The starting design is a 64-residue minibinder modelled against a UTRA domain-containing protein from Streptomycetaceae, where it sits by pairing its strands with the target's backbone.

Target sequence: MRTLTEPAAPWPHGTGERHLSRTEAPSAVADMLGLRIGARVHCERVELLDPDGRTSHLLVRYTSRLRPVPGAHALSDLSGRAAVAGEAGMLGVATGPMLLVVPVVRYSRDGRPAAVDELLLPADRWRVRLT

Starting design: MKKYELNDNLVLLENEETGKFQLVSKDGKSKFKITKQSYDENDSIIFDLEDSKGNKVKLIFEKI

In silico complex, binder last:
Amino acid sequence: MRTLTEPAAPWPHGTGERHLSRTEAPSAVADMLGLRIGARVHCERVELLDPDGRTSHLLVRYTSRLRPVPGAHALSDLSGRAAVAGEAGMLGVATGPMLLVVPVVRYSRDGRPAAVDELLLPADRWRVRLT
Amino acid sequence: MKKYELNDNLVLLENEETGKFQLVSKDGKSKFKITKQSYDENDSIIFDLEDSKGNKVKLIFEKI
């Protein structure tokens, strides 16, 4: 049995454009990371590609620590929102379609949140099922 | 909060003011950890979830 420190398999296909920045954490991300309003975080946005080389979905990683130590992962609140123009362009969708927002909080070994990974899934191309 | 009973162990809570959804155990005391994130042959994204009592559920995002 693997430890809970590395539960995620890597995406099995290629990656596209990758954008790195420092930004004010969105309020939901600040809450998940236990940060104050206005706190700045590292933001990495990655296109995840399908086998055709077209963008399947986006991964956005917010990191409050430079090098998070592997720890547990937890699913946070799911949501829906409209894609903004930059996201729509990367995903090859019309402006305004809904995204499913799937946030995963990554904890360090000391139990403090270290990163939030948001999967951004176009709602017209993805559905959710529970078993 | 609006409540959707999904099965004997799971409840989906909707906050109508924020539009957010929470997946919680029916007893309200358990949180779901991700024990595995994987993919199938159709590139579905699969989260294996487990609460502190060992109840298991899969959350699956499938391409249409």

All structures and binding outcomes described here are computed rather than measured.

The binder's sixth strand and tail run along target R125 to T131, held by backbone hydrogen bonds from K58, I60, E62 and I64. Binder E62 also forms salt bridges with target R127 and R129. Binder I34, I45, F47, L49, L59 and F61 cover a hydrophobic surface that includes target L75, V102, V104, L119, W126 and V128, while binder Y39 lies against the target loop from A9 to P12.

Once Q22->R and I64->D are introduced, binding is expected to stay about level with the starting design. Binder R22 adds a salt bridge with target D77, and binder D64 trades packing on target W126 and R127 for a salt bridge with R127. The new charge pairs may only offset the lost packing, and neither mutation is kept.

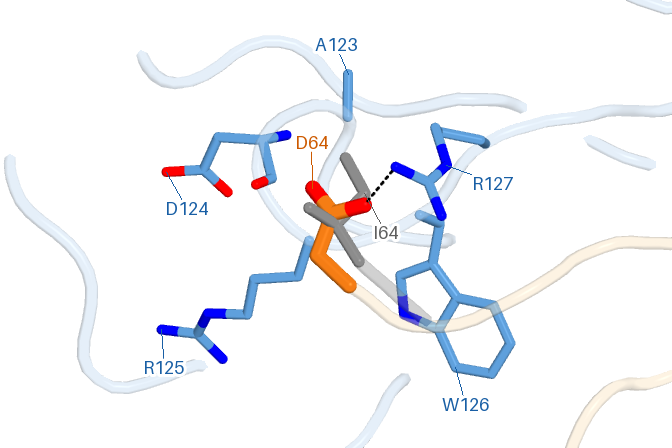
I64->D beside target R125, W126 and R127, with the old side chain gray, the new one orange and target residues blue. In every panel, a dashed line is a polar contact in that particular model; only those that persist from model to model count as bonds in the text.

The next candidate carries D43->Q and K63->Y, and its predicted binding is weaker than that of the starting design. Binder Q43 loses the hydrogen bond to target H13. Binder Y63 rests against target S56, R125 and W126 but lacks the lysine's hydrogen bond to S56. Either polar loss could contribute, as could the broken backbone bond between binder I34 and target H73.

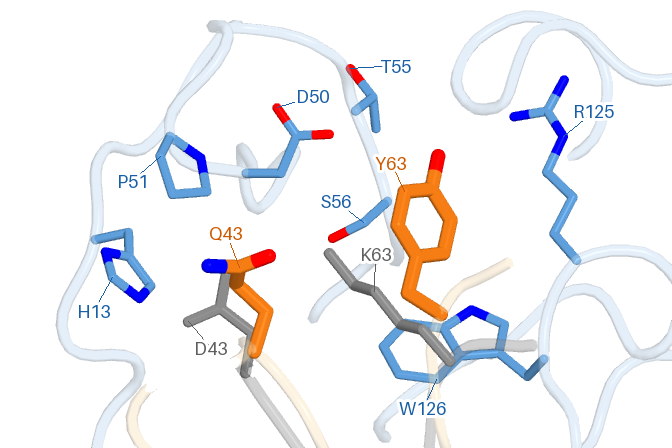
D43->Q and K63->Y with target H13, P51, S56, R125 and W126.

A single mutation, I60->V, is made in the sixth strand, and the predicted outcome is essentially no change. Valine preserves the backbone bond to target R129 and packs against that residue. Both side chains are beta-branched and suit a strand, which may explain the tie. Isoleucine stays.

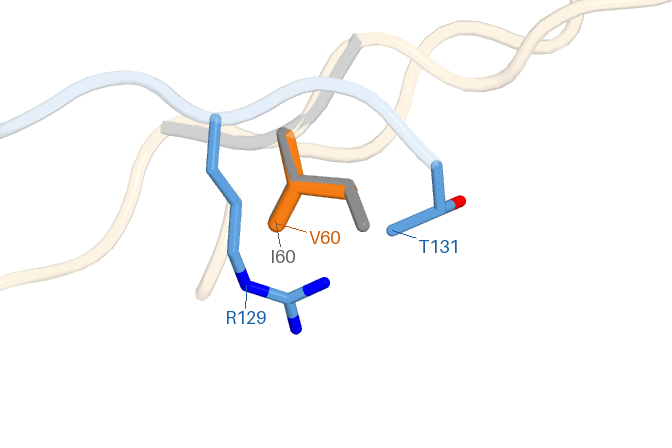
I60->V beside target R129 and T131.

Combining K20->L, F21->S and F61->Q gives a large loss of predicted affinity. Binder L20 leaves target D77, and S21 loses the backbone bond to target L78, bonding to target G80 instead. Where binder F61 reaches target L100, V102, L121, W126 and V128, Q61 here meets only W126. Separate parts of the interface loosen together, so the loss cannot be assigned to one mutation.

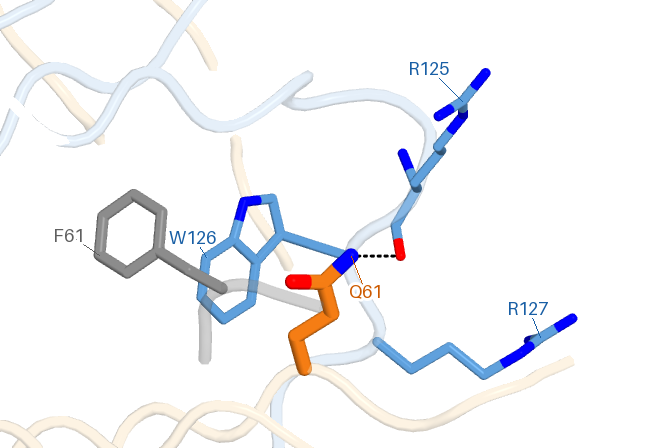
F61->Q near target R125, W126 and R127, with the earlier binder overlaid on the candidate's pose.

After K36->V, Q37->I and F61->K, the computed affinity is far lower. Beforehand, binder K36 only grazes target P7, Q37 pairs with the backbone of target P7 and A9, and F61 occupies the hydrophobic surface. The candidate cannot be placed reliably, so its contacts are unknown. Burying a charged lysine at position 61 is a plausible cost, though it is not tested alone.

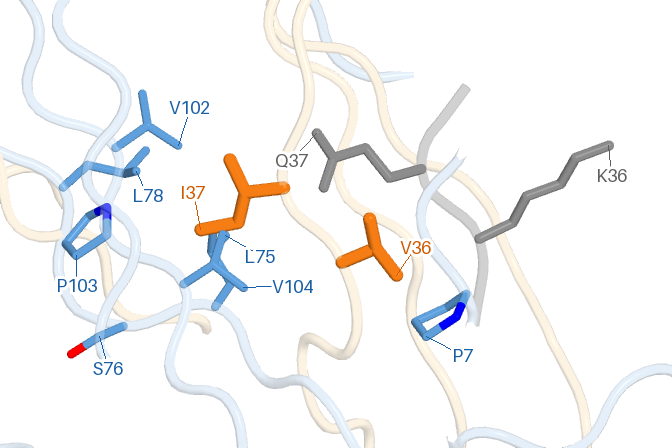
Q37->I and K36->V overlaid on the earlier design's pose, with target P7, L75, V102 and V104.

With K33->F and I64->L in place, binding is expected to increase over the starting design. Binder K33 hardly reaches target H73, whereas F33 lies on target A72 and A74, whose small nonpolar side chains leave room for a ring. Binder L64 keeps the contacts of the isoleucine. This suggests a role for F33 without isolating it, and both mutations are carried forward in the best design so far.

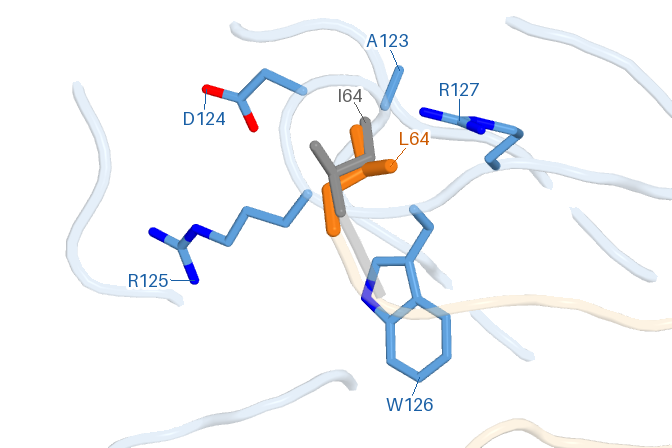
I64->L beside target R125, W126 and R127.

For the candidate with Q22->Y, D43->I and I60->V, modelled binding is much weaker than that of the best design so far. Binder Y22 stays on target D77, but I43 cannot hydrogen bond to target H13, and V60 keeps only its backbone bond to target R129. Binder F21 also loses its backbone bond to target L78. Both replacements of D43 give up target H13 and accompany a decline, which suggests that this contact matters.

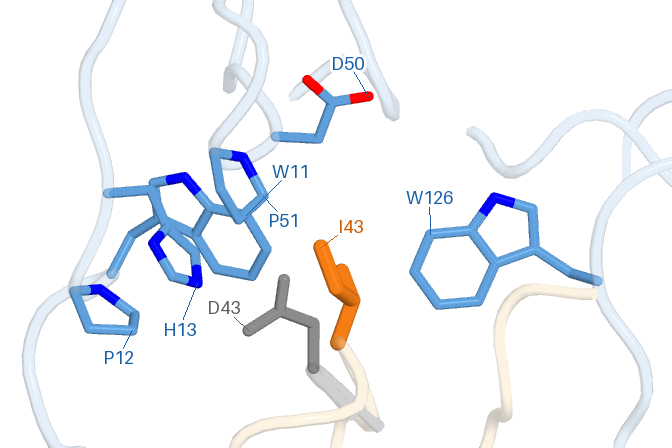
D43->I among target W11, H13 and P51.

The binder next receives Q37->E alone, and the outcome for predicted binding is little or no change. Glutamate retains the glutamine's contacts with target A8 and A9, engages target P7 and forms a salt bridge with target R106. The cost of stripping water from the charges may cancel their attraction. The mutation is not adopted.

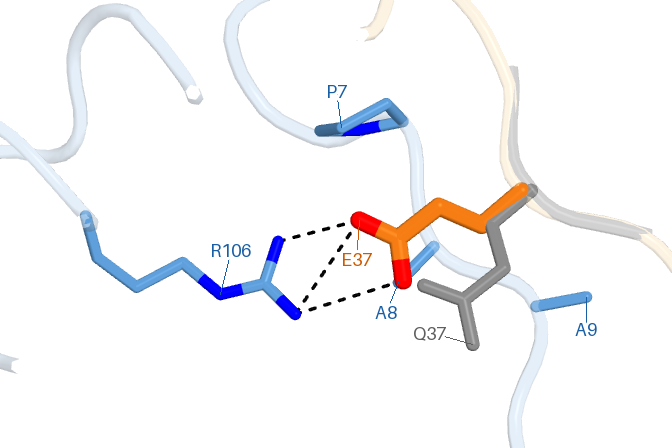
Q37->E with target P7, A8, A9 and R106.

The mutation L10->V, in the second strand, yields a gain in predicted affinity. Neither side chain touches the target consistently, and the only other difference is that binder V57 leaves target L130. The contacts do not explain the gain. V10 joins F33 and L64 in the best design so far.

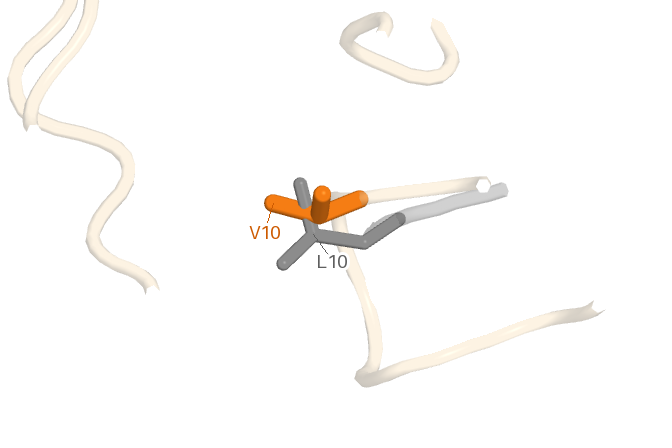
L10->V, with no target residue near enough to be drawn.

After Q37->I, the computed affinity is about the same. Isoleucine reproduces the glutamine's backbone bonds to target P7 and A9 and its packing against target A8. This position appears to work largely through its main chain, which would explain its tolerance of quite different side chains. Glutamine is retained.

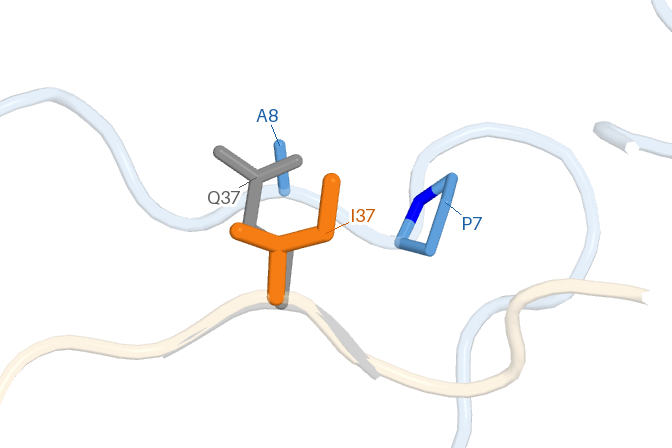
Q37->I beside target P7 and A8.

Once F33->H and L49->F are made, binding is expected to fall sharply relative to the best design so far. The more polar H33 gives up target A72 and A74, while the bulkier F49 still meets target L75. Nearby, binder F32 and I34 lose their backbone bonds to target L75 and H73, and binder K31 loses its hydrogen bond to target Y107. Lost ring packing or crowding by F49 could be lifting this edge of the binder.

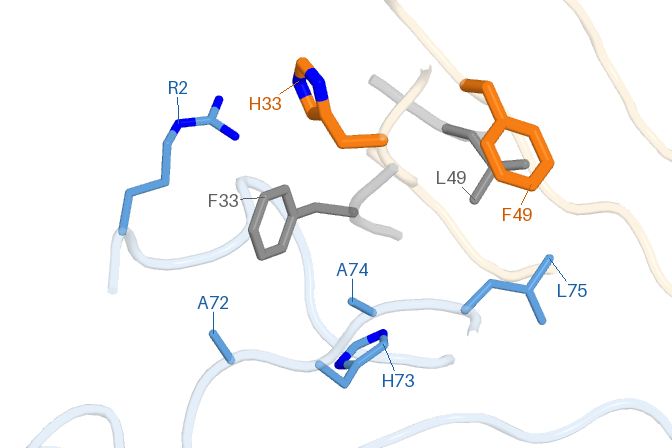
F33->H and L49->F with target A72, H73, A74 and L75.

The candidate assessed next has Q22->F and L64->M, and its predicted binding is on par with the best design so far. Binder F22 rests on target D77 as the glutamine does. Binder M64 adds target D124 to the leucine's contacts, while binder L59 slips off target V128. Both mutated positions seem permissive, and neither mutation is kept.

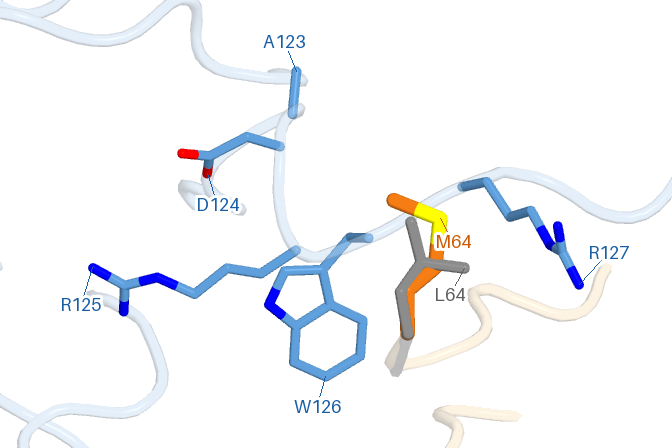
L64->M beside target D124, R125, W126 and R127.

The mutations F21->L and F61->Q are made together, and the predicted outcome is an improvement. Binder L21 preserves the backbone bond to target L78. Binder Q61 loses target L100 but still lies against target V102, L121, W126 and V128. Elsewhere, binder L12 and L23 reach target L130 and binder Y39 gains a hydrogen bond to the backbone of target W11, although binder F47 loses packing. The earlier decline involving Q61 therefore probably depends on its accompanying mutations or the design it was made in. L21 and Q61 are carried forward, with neither credited alone.

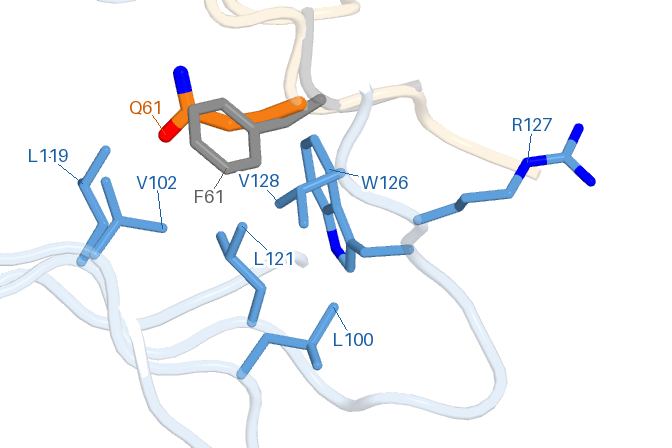
F61->Q among target L100, V102, L121, W126 and V128.

The combination of L23->K, L49->A and I60->H brings a large loss of predicted affinity. In the best design so far, binder L23 covers target L130, L49 covers target L75, and I60 pairs with the backbone of target R129. No dependable binding geometry emerges for the candidate. Placing a charge against one target leucine and withdrawing bulk from another are possible causes.

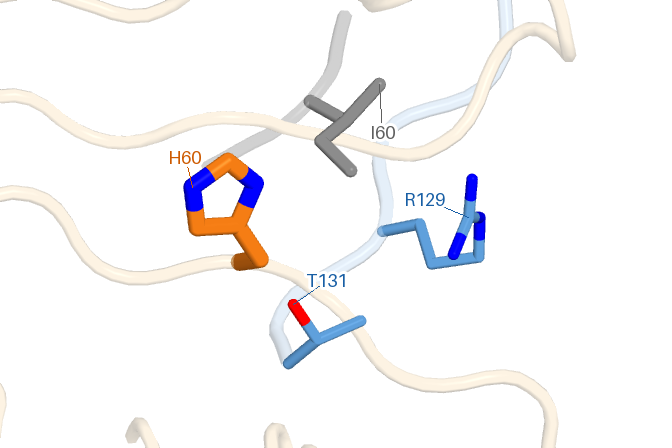
I60->H overlaid on the earlier design's pose, beside target R129 and T131.

After K31->D and K58->R, the modelled affinity is much lower. The short, acidic D31 loses the lysine's packing against target A74 and Y107. Binder R58 keeps the positive charge but loses the backbone bond to target T131 and only brushes that end of the strand. The whole binder shifts, so these losses could be either causes or consequences of the movement.

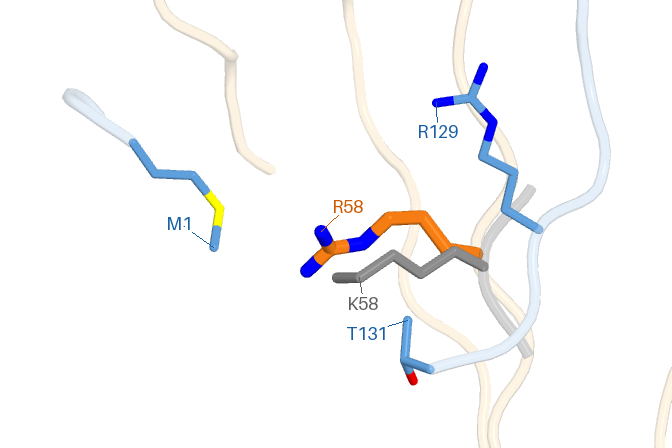
K58->R near target M1, R129 and T131, with the earlier binder overlaid on the candidate's pose.

With F33->H, I45->V and L59->M, binding is expected to decrease greatly. Histidine again fails to reproduce the phenylalanine's packing on target A72 and A74. The smaller V45 keeps target W126 but loses target W11 and H57, whereas M59 retains the leucine's contacts and adds target V128. Positions 33 and 45 are thus the likelier sources of the decline.

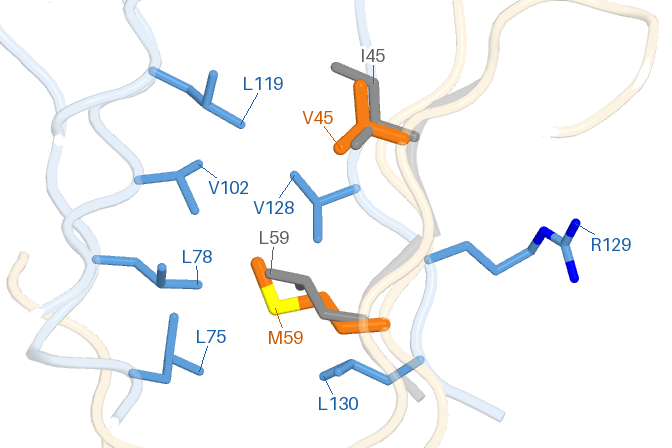
L59->M and I45->V with target L75, L78, L119, V128 and L130.

For Q22->K alone, predicted binding is comparable to that of the best design so far. Lysine keeps the contact with target D77 and adds a salt bridge to it, as arginine does in the first candidate. This charge pair appears to offer little net benefit, and glutamine stays.

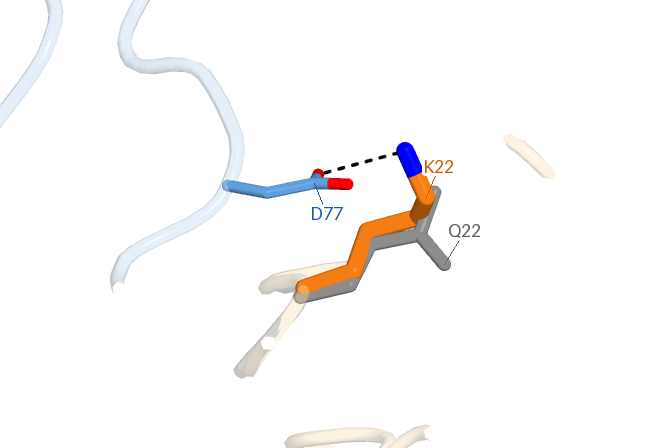
Q22->K beside target D77.

The binder then receives L23->F, Y39->R and E62->Q, and the predicted outcome is a steep decline. The candidate has no reliable placement, so only the old contacts offer clues. The mutations enlarge the side chain on target L130, remove the ring lying along target A9 to P12, and neutralize the partner of target R127 and R129. Any of these could contribute.

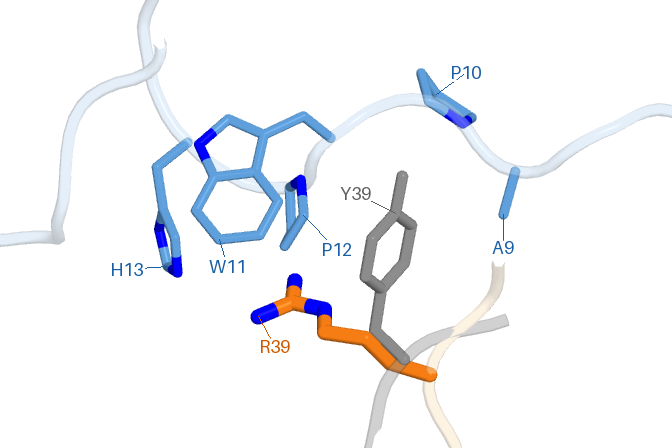
Y39->R overlaid on the earlier design's pose, beside target A9 to H13.

Together, L6->I, Q37->E and S38->Y give a gain in predicted affinity. Binder I6 extends its packing from target L130 to T131. Binder E37 keeps target A8 and adds packing on target L4 and a salt bridge with target R106, while Y38, like the serine, makes no lasting contact. Binder L21, F47 and I60 also gain packing on target L78, L75 and R129, respectively. Since Q37->E alone is neutral in an earlier design, the gain may need the other mutations or the changed background. All three are kept.

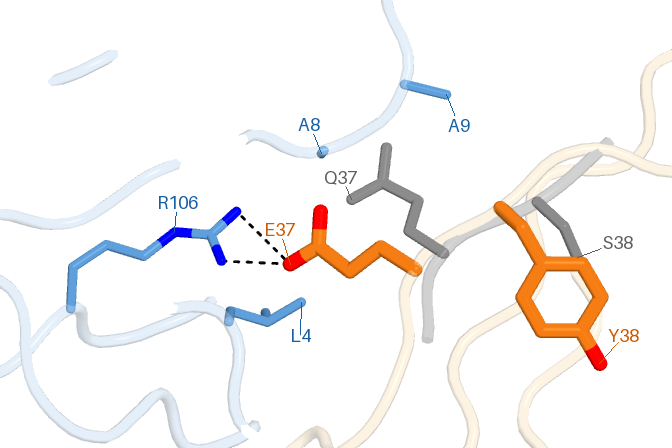
Q37->E and S38->Y with target L4, A8, A9 and R106.

This candidate is the best design overall, with predicted binding far stronger than at the start. It carries L6->I, L10->V, F21->L, K33->F, Q37->E, S38->Y, F61->Q and I64->L.

Final design: MKKYEINDNVVLLENEETGKLQLVSKDGKSKFFITKEYYDENDSIIFDLEDSKGNKVKLIQEKL

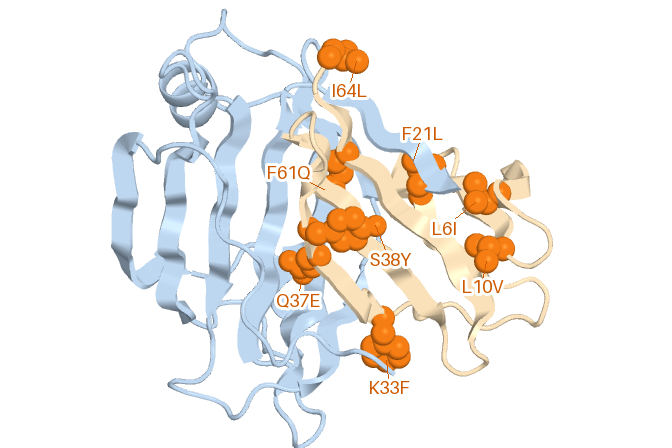
The final complex, with the target pale blue, the binder pale orange and side chains that differ from the start as orange spheres.

Against this target, the predictions favor a binder that maintains backbone pairing, from positions 58 to 64 onto target R125 to T131, and from positions 21, 32 and 34 onto target L78, L75 and H73. They favor nonpolar side chains at binder positions 34, 45, 47, 49 and 59 over the hydrophobic surface, aliphatic ones at 6, 12 and 23 around target L130, and phenylalanine at 33 over target A72 and A74. The preferred designs also keep binder Y39 on the target's A9 to P12 loop, D43 by target H13 and E62 between target R127 and R129. Valine is favored at binder position 10 for reasons the contacts do not reveal.

Binder positions 22, 37 and 64 accept varied side chains, and 61 can take glutamine alongside L21, but an added salt bridge alone brings no predicted gain. The predictions disfavor candidates with histidine at 33, lysine at 23 or 61, smaller side chains at 45 or 49, or replacements of Y39, D43 or E62, as well as those that break backbone pairing with the target's strands. These cautions all come from combined mutations, so they are firmer for the combinations than for any single residue.